A tryptophan at the end of a helix marks one edge of this site on a UspA-family nucleotide-binding protein from Halobacteria. Beside it lie a loop with an aspartate, further helices and a stretch of beta strand. The binder was an antibody Fv. All structures and binding effects described here came from computation, and none was measured.

Target: MYTDILIPTDGSQGAKAALEHSIEIASKWDATLHTLYVADARLARSGPLLETLRGEGRKAVRDVEVTGIQVGLAVVTEIVEGNPHEEILDYVTEYGIDIVIMGTTAGQVSTES

Starting design: VH: QVQLVQSGAEVKKPGSSVKVSCKASGGSSFIRNVSWVRQAPGQGLEWMGWINLNRGIINYAQKFQGRVIITADESSNTAYMELNSLKSEDTAVYYCAKAVQIRGSRRDGTPSILIIIWGQGTMVTVSS VL: DIVLTQTPLSLPVSLGDQASISCRSSQSLVDSNGDTYLHWYLQKPGQSPKLLIYKVSVRLSGVPDRFSGSGSGTDFTLKISRVEAEDLGVYFCSQGYEDDGTTFGAGTKLELK

A model of the two together, with the target as the first chain:
């Protein structure tokens, strides 16, 4: 039984399959869908660049939110600054994430629990 | 797409009770977050209460506290609303609705309720 | 309870008109993250209400772009740039700021002159 599912996003359009897979799993259990965008601090050293990344993050998490709400799922969105790997691990621990679903460069889906 | 299908119309006498059912269909989702809202003829929407099984929460609007009982049966994927001690002013269409909590972009932000999918409504007529 | 006051209660229009519906909240609906929990529903004659716009301005998929929501804090507006016959019905604003309940405005009936 899953209650909390995380879809990390790096600002790309992400794999459509990853979002579809997440919705499929979340809908079965009425789980909460979490989306996290990490504005990579190593790339965003200036205010204007950081704000550009935050804008992209707002768009990315908004797309997941609207899609989840449209099909009747609870959604949590989060935008943070930091190291992507560290922030994802911290999020998993803090929110008790049951499964992480990622898109790959080839558009495939990977899952980690 | 998930749909909420409610039980049929009922005619009741004052002093009696009514129990309206609400079953999720058209998908594989469980019914875990349900609000009940009523609408008297020609009137607006009045929230009655909700159940959130993921949070273990049942809350009732103050106006209905003590008269309404909201339950869910996970095995049948069905939610119920029972309204007791019926009066003529309880004549209304009763809606079940899937409600979810949404939270903004901070980890410790306050959750908020959003009603997203509505059942077809159940007319309850209370006549003396 | 948070009170939502809608104006006008009745809005007669001709098809093709612009329409503007106001919702005022008795207290701010903005959370500590800056999100604002004001939503808009349409109830067409003989139908259940349907969610159009959530968090002030976010349209669900399938909602025409002639619908727009705006506002801040306590004052909110729903606009329809060119009213079509399918837009007729009763519009309700709703708040979800409190975590144990929701309230609705009294409704604005959009009807033909």
């Amino acid at each position: 039984m899953y209650t909390d599912i995380l879809i990390p996003t790096d600002g790309s359009q992400g794999a459509k399959a990853a979002l579809e897979h997440s919705i499929e799993i979340a809908s079965k259990w009425d789980a909460t869908l979490h989306t996290l965008y990490v504005a990579d601090a190593r790339l965003a050293r200036s205010g204007p660049l950081l704000e550009t990344l935050r804008g992209e993050g707002r768009k990315a998490v908004r797309d997941v939110e609207v899609t989840g709400i449209q099909v009747g799922l609870a959604v949590v969105t989060e935008i943070v600054e930091g190291n992507p790997h560290e922030e994802i691990l911290d999020y998993v621990t803090e929110y008790g994430i049951d499964i992480v679903i990622m898109g790959t460069t080839a558009g495939q889906v990977s899952t980690e629990s | 797409q998930v749909q909420l299908v409610q039980s049929g119309a009922e005619v009741k006498k004052p002093g009696s009770s009514v129990k309206v059912s609400c079953k999720a269909s058209g998908g594989s989702s469980f019914i875990r977050n349900v609000s009940w809202v009523r609408q008297a003829p020609g009137q607006g929407l009045e929230w009655m209460g909700w159940i959130n099984l993921n949070r273990g929460i049942i809350n009732y609007a103050q106006k209905f506290q003590g008269r309404v009982i909201i339950t869910a049966d996970e095995s049948s994927n069905t939610a119920y609303m029972e309204l007791n001690s019926l009066k003529s002013e309880d004549t209304a269409v009763y809606y079940c609705a899937k409600a979810v909590q949404i939270r903004g972009s901070r980890r410790d932000g306050t959750p908020s309720i959003l009603i997203i999918i509505w059942g077809q409504g159940t007319m309850v007529t209370v006549s003396s | 309870d948070i009170v939502l006051t809608q104006t006008p209660l009745s809005l007669p229009v001709s098809l093709g008109d612009q329409a503007s519906i106001s919702c005022r909240s008795s207290q701010s609906l903005v959370d500590s993250n800056g999100d604002t929990y004001l939503h808009w529903y349409l109830q067409k004659p003989g139908q259940s209400p349907k969610l159009l716009i959530y968090k002030v301005s976010v349209r669900l998929s399938g909602v025409p772009d002639r619908f727009s929501g705006s506002g801040s804090g306590t004052d909110f507006t729903l606009k329809i740039s060119r009213v079509e016959a399918e837009d007729l019905g009763v519009y309700f604003c709703s708040q979800g700021y409190e975590d144990d309940g929701t309230t609705f405005g009294a409704g604005t009936k959009l009807e033909l002159k």

HC and LC mark the binder's heavy and light chains, each numbered sequentially. Residues without either label belong to the target.

At the start, HC CDR3 lay across the target's I69 and G72 to V75, with HC K98 forming a salt bridge to D30. The light chain met the helix running from R62 to Q70.

## Variant 1: HC 105 and 106

With HC S105Y and HC R106K, the design ranked about the same. Both original CDR3 residues only grazed the target near E78, and neither replacement made a lasting contact.

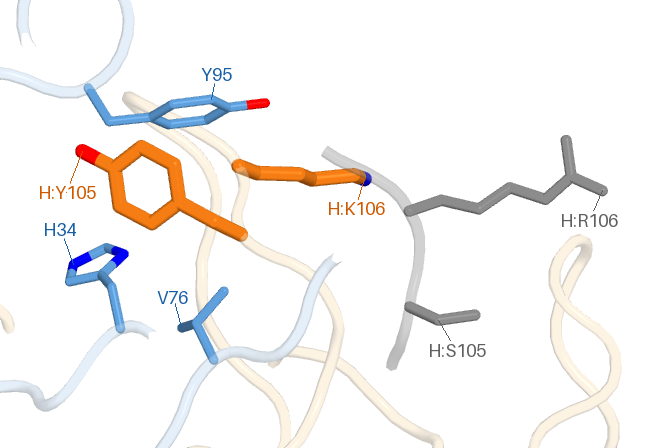
HC S105Y and R106K near target H34, V76 and Y95, with the old binder laid onto the new pose, old side chains gray, new ones orange and target residues blue. Here and below, any dashes link polar atoms that lie close in one sampled model; a bond that most other predictions lack is treated as absent in the text.

## Variant 2: HC 100 and LC 54

Pairing HC V100W with LC Y54E made predicted binding far weaker. HC V100 had rested on the target's L73 and A74, while the framework residue LC Y54 hydrogen-bonded to E65 and covered V66 and I69. The variant had no reliable pose, so crowding by tryptophan and repulsion between glutamates are only possible explanations.

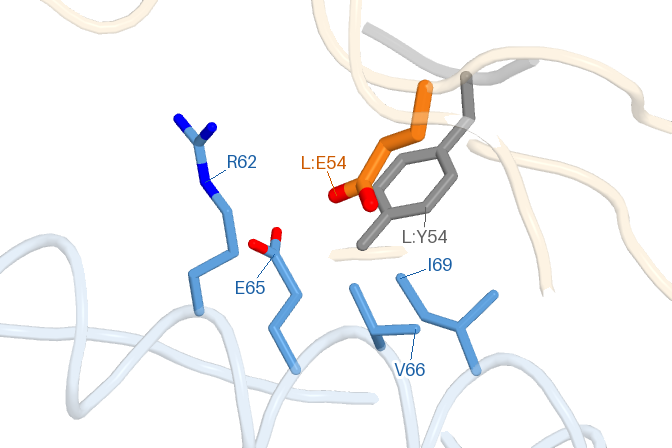
LC Y54E with target R62, E65, V66 and I69.

## Variant 3: HC 104 and 117

HC G104D and HC I117L left the ranking essentially unchanged. The aspartate gained a hydrogen bond to the target's T77, and the leucine lost a faint contact with G72, with no net benefit.

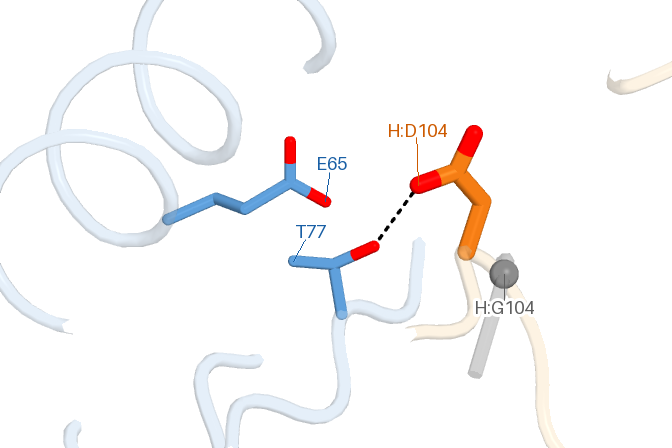
HC G104D with target E65 and T77.

## Variant 4: HC 105 and LC 54

The combination of HC S105N and LC Y54R ranked far worse. The asparagine made a backbone hydrogen bond with the target's T77, and the arginine kept the helix packing while forming a salt bridge to E65. LC S61 lost its hydrogen bond to Q70, but the otherwise attractive contacts hardly explain such a drop.

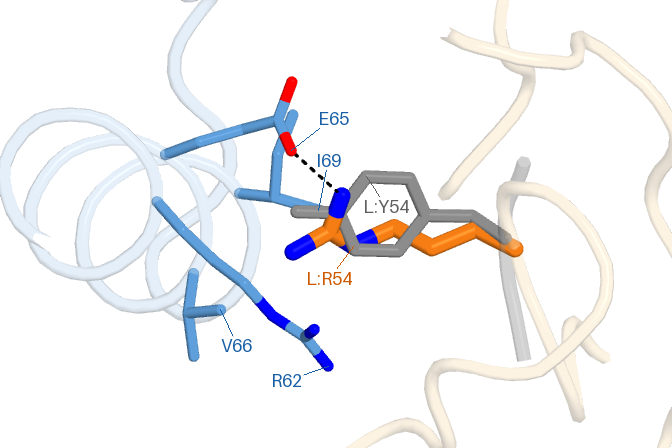
LC Y54R with target R62, E65, V66 and I69.

## Variant 5: HC 28 and 103

Predicted binding weakened with HC S28W and HC R103L. The CDR1 tryptophan settled against the target's D30 and L73, where serine had only skimmed S27 and K28. The leucine lay on V76, but the backbone bond from HC 103 to V75 disappeared. Either swap could have been responsible.

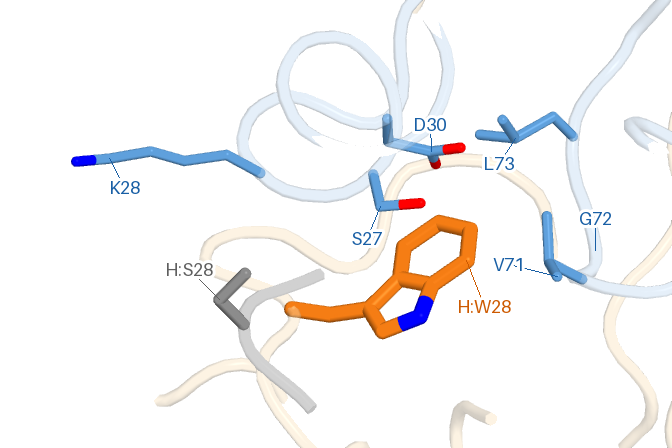
HC S28W with target S27, K28, D30, V71, G72 and L73.

## Variant 6: HC 102 and 103

HC I102F with HC R103W ranked level with the starting design. Phenylalanine took over isoleucine's contact with the target's I69. Tryptophan traded the V75 backbone bond for packing on V76, so losing that bond did not always carry a net cost.

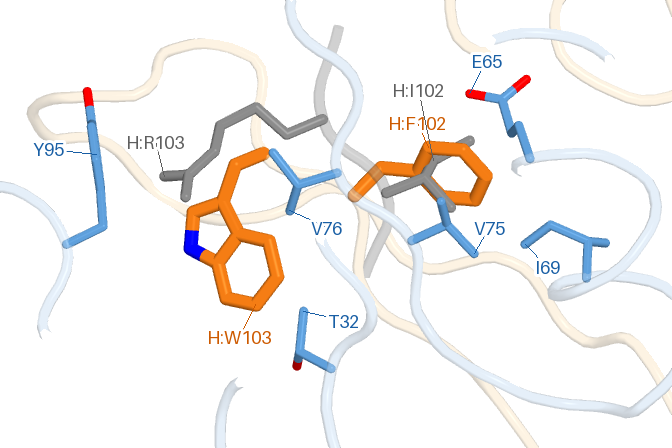
HC R103W and I102F with target T32, E65, I69, V75, V76 and Y95.

## Variant 7: HC 103 and 107

Swapping in HC R103H and HC R107D made little difference to predicted binding. Histidine kept the backbone bond to the target's V75, added one to T77 and touched V76. Aspartate gave up the arginine's contact with Y95, so gain and loss may have cancelled.

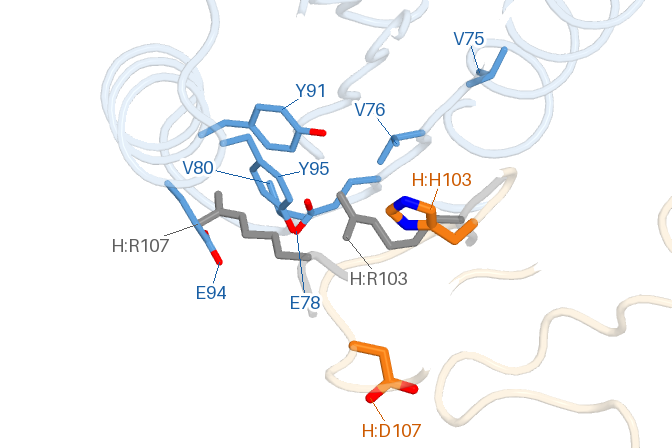
HC R103H and R107D with target V75, V76, E78, V80, Y91, E94 and Y95.

## Variant 8: HC 100 and 106

HC V100P and HC R106G strengthened predicted binding, and both were carried forward. Proline preserved valine's packing on the target's L73 and A74. Glycine replaced a loosely engaged arginine and formed a backbone hydrogen bond with T77. Since proline restricts a backbone and glycine frees it, the pair may have helped CDR3 fit along the strand.

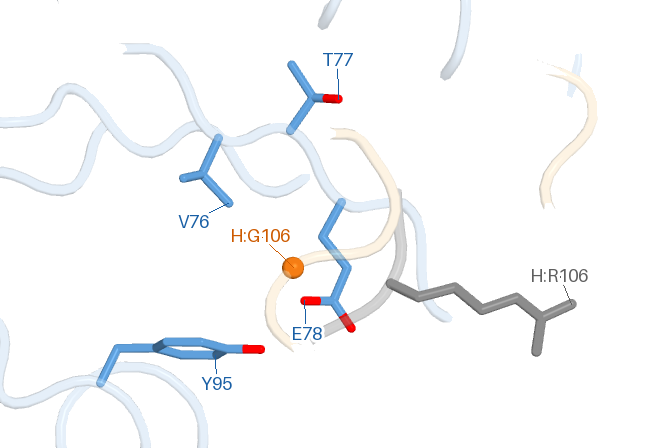
HC R106G with target V76, T77, E78 and Y95.

## Variant 9: HC 105 and LC 54

Adding HC S105I and LC Y54K ranked far worse than the best design so far. In that design, HC S105 made a backbone bond with the target's T77 and LC Y54 lay against the helix. No dependable pose emerged after the swaps, leaving the cause unresolved.

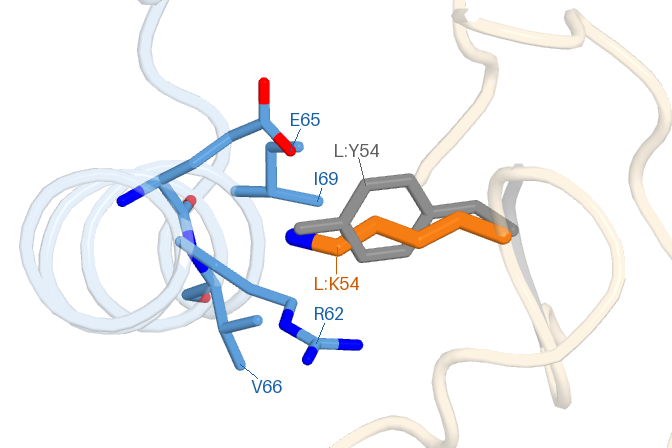
LC Y54K with target R62, E65, V66 and I69, the variant laid onto the earlier design's pose.

## Variant 10: HC 32 and 102

The ranking held steady with HC R32N and HC I102V. In CDR1, asparagine stayed against the target's D30 and added a hydrogen bond through the backbone. The smaller valine touched E65 as well as I69, while HC I116 slipped off G72.

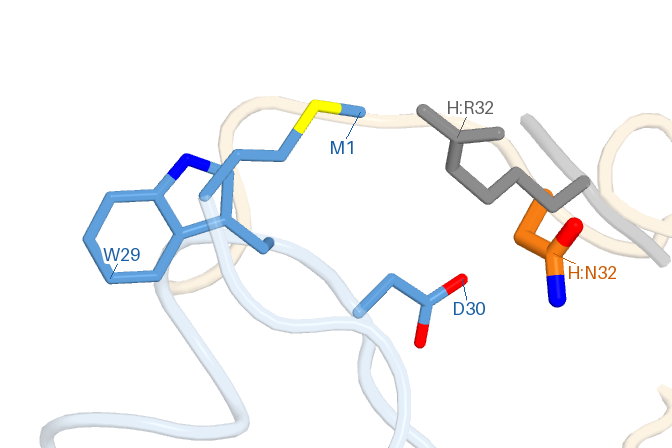
HC R32N with target M1, W29 and D30.

## Variant 11: HC 116 and LC 60

HC I116F plus LC L60N gave far weaker predicted binding. The CDR3 phenylalanine kept the target's I69 but shifted from G72 to Q70. The LC CDR2 asparagine lost leucine's slight contact with I69, and LC S61 lost its bond to Q70. Added bulk or polarity may have disturbed this end of the helix, despite new contacts at T3 and D30.

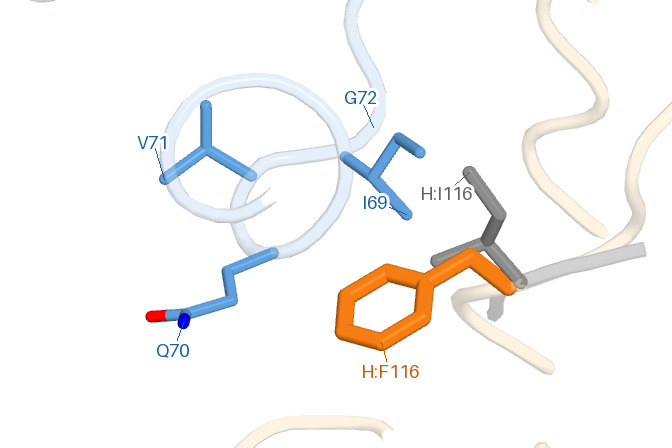
HC I116F with target I69, Q70, V71 and G72.

## Variant 12: HC 106 and LC 54

A variant carrying HC G106L and LC Y54E ranked about even with the best design so far. Leucine gave up the backbone bond to the target's T77, but bonded to E78 and packed against V76, Y91 and Y95. Glutamate lost the tyrosine's hydrogen bond and sat near the like-charged E65. The new hydrophobic packing may have offset that cost, and the tyrosine was evidently replaceable in this setting.

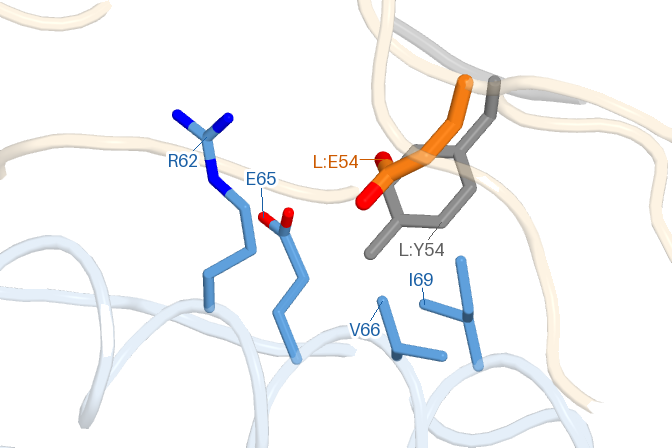
LC Y54E with target R62, E65, V66 and I69.

## Variant 13: HC 55 and 117

Predicted binding barely moved with HC R55H and HC I117Y. Neither residue at HC 55, in CDR2, engaged the target steadily. Tyrosine turned a glancing contact into packing on Q70 and V71 and a hydrogen bond to the Q70 backbone, while HC S28 lost its bond to S27.

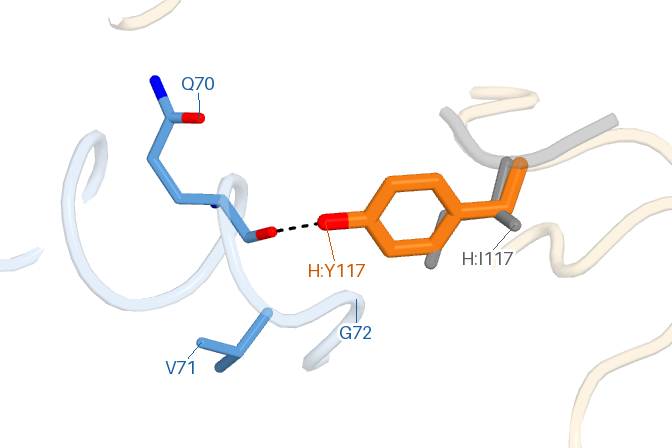
HC I117Y with target Q70, V71 and G72.

## Variant 14: HC 29 and 54

HC S29L and HC N54R ranked better, and this became the best design so far. In CDR1, where serine had made no stable contact, leucine lay against the target's K28 and bonded to it backbone to backbone. In CDR2, asparagine had only brushed D30. The longer, positive arginine reached D4 for a salt bridge and hydrogen-bonded to T32 and the T3 backbone. Both swaps extended the interface, so either may have helped.

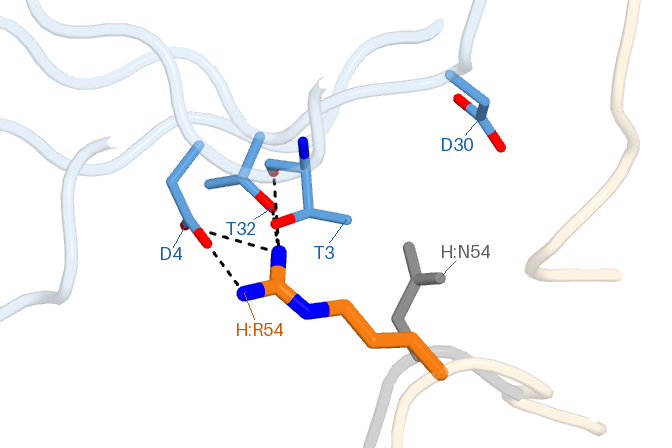
HC N54R with target T3, D4, D30 and T32.

## Variant 15: HC 54 and 116

With HC R54Y and HC I116L, predicted binding became far weaker. Tyrosine merely rested on the target's M1, abandoning the polar network at T3, D4 and T32. Leucine kept isoleucine's contacts with I69 and G72. That points toward the lost arginine, though the swaps were not tested separately.

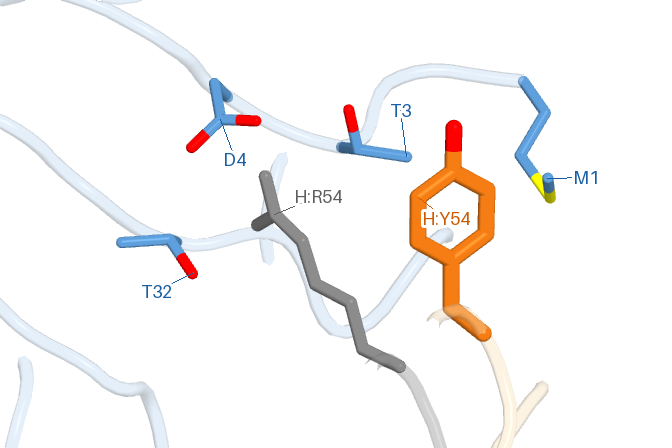
HC R54Y with target M1, T3, D4 and T32.

## Variant 16: HC 102 and 106

HC I102V together with HC G106P ranked better, and both were kept. Valine again touched the target's E65 and I69. Proline exchanged glycine's backbone bonds to T77 and Y95 for packing against V76, E78, Y91 and Y95, much the surface leucine had found in variant 12. The valine had brought no net gain in variant 10, making proline the likelier contributor, although the partner swap and background differed.

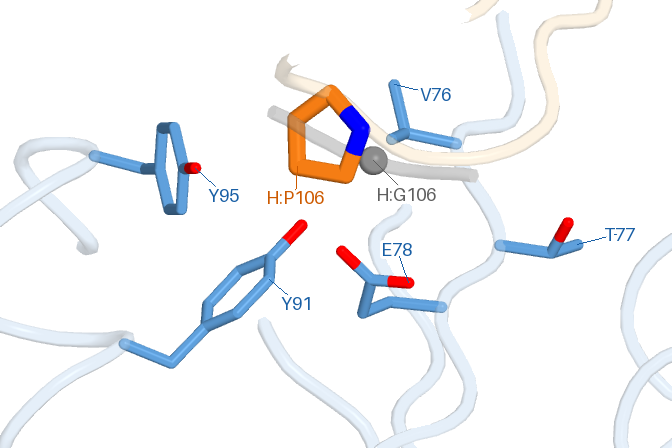
HC G106P with target V76, T77, E78, Y91 and Y95.

## The resulting design

Variant 16 was the best overall and ranked far better than the start, with a confidently predicted interface. Its net changes were HC S29L, N54R, V100P, I102V and R106P.

Final design: VH: QVQLVQSGAEVKKPGSSVKVSCKASGGSLFIRNVSWVRQAPGQGLEWMGWINLRRGIINYAQKFQGRVIITADESSNTAYMELNSLKSEDTAVYYCAKAPQVRGSPRDGTPSILIIIWGQGTMVTVSS VL: DIVLTQTPLSLPVSLGDQASISCRSSQSLVDSNGDTYLHWYLQKPGQSPKLLIYKVSVRLSGVPDRFSGSGSGTDFTLKISRVEAEDLGVYFCSQGYEDDGTTFGAGTKLELK

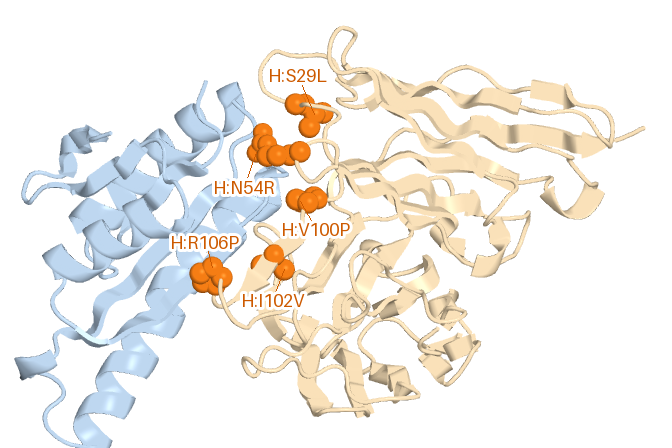
The whole final complex, with the target pale blue, the binder pale orange and side chains that differ from the start as orange spheres.

## What this target wants

The predictions favor positive side chains around the target's acidic residues: HC R32 and HC K98 at D30, HC R107 at E94, and LC K55 at E65. They also favor arginine at HC 54, which in the final model hydrogen-bonded to the T3 and D30 backbones, though its D4 salt bridge did not persist.

Along the strand, the favored CDR3 used the backbone of HC Q101, R103 and S105 to bond with V75 and T77. Compact nonpolar residues flanked that stretch, with HC P100 on G72 to A74 and HC P106 against V76, Y91 and Y95. HC V102, L114 and I116 covered I69.

On the helix, the predictions favor keeping tyrosine at LC 54, against E65 and V66, and preserving the bond from LC S61 to Q70. Charged residues at LC 54 usually accompanied large predicted losses and never a gain. Tryptophan at HC 100, tyrosine at HC 54 and replacements for HC I116 also look risky, although each was tested only alongside another swap.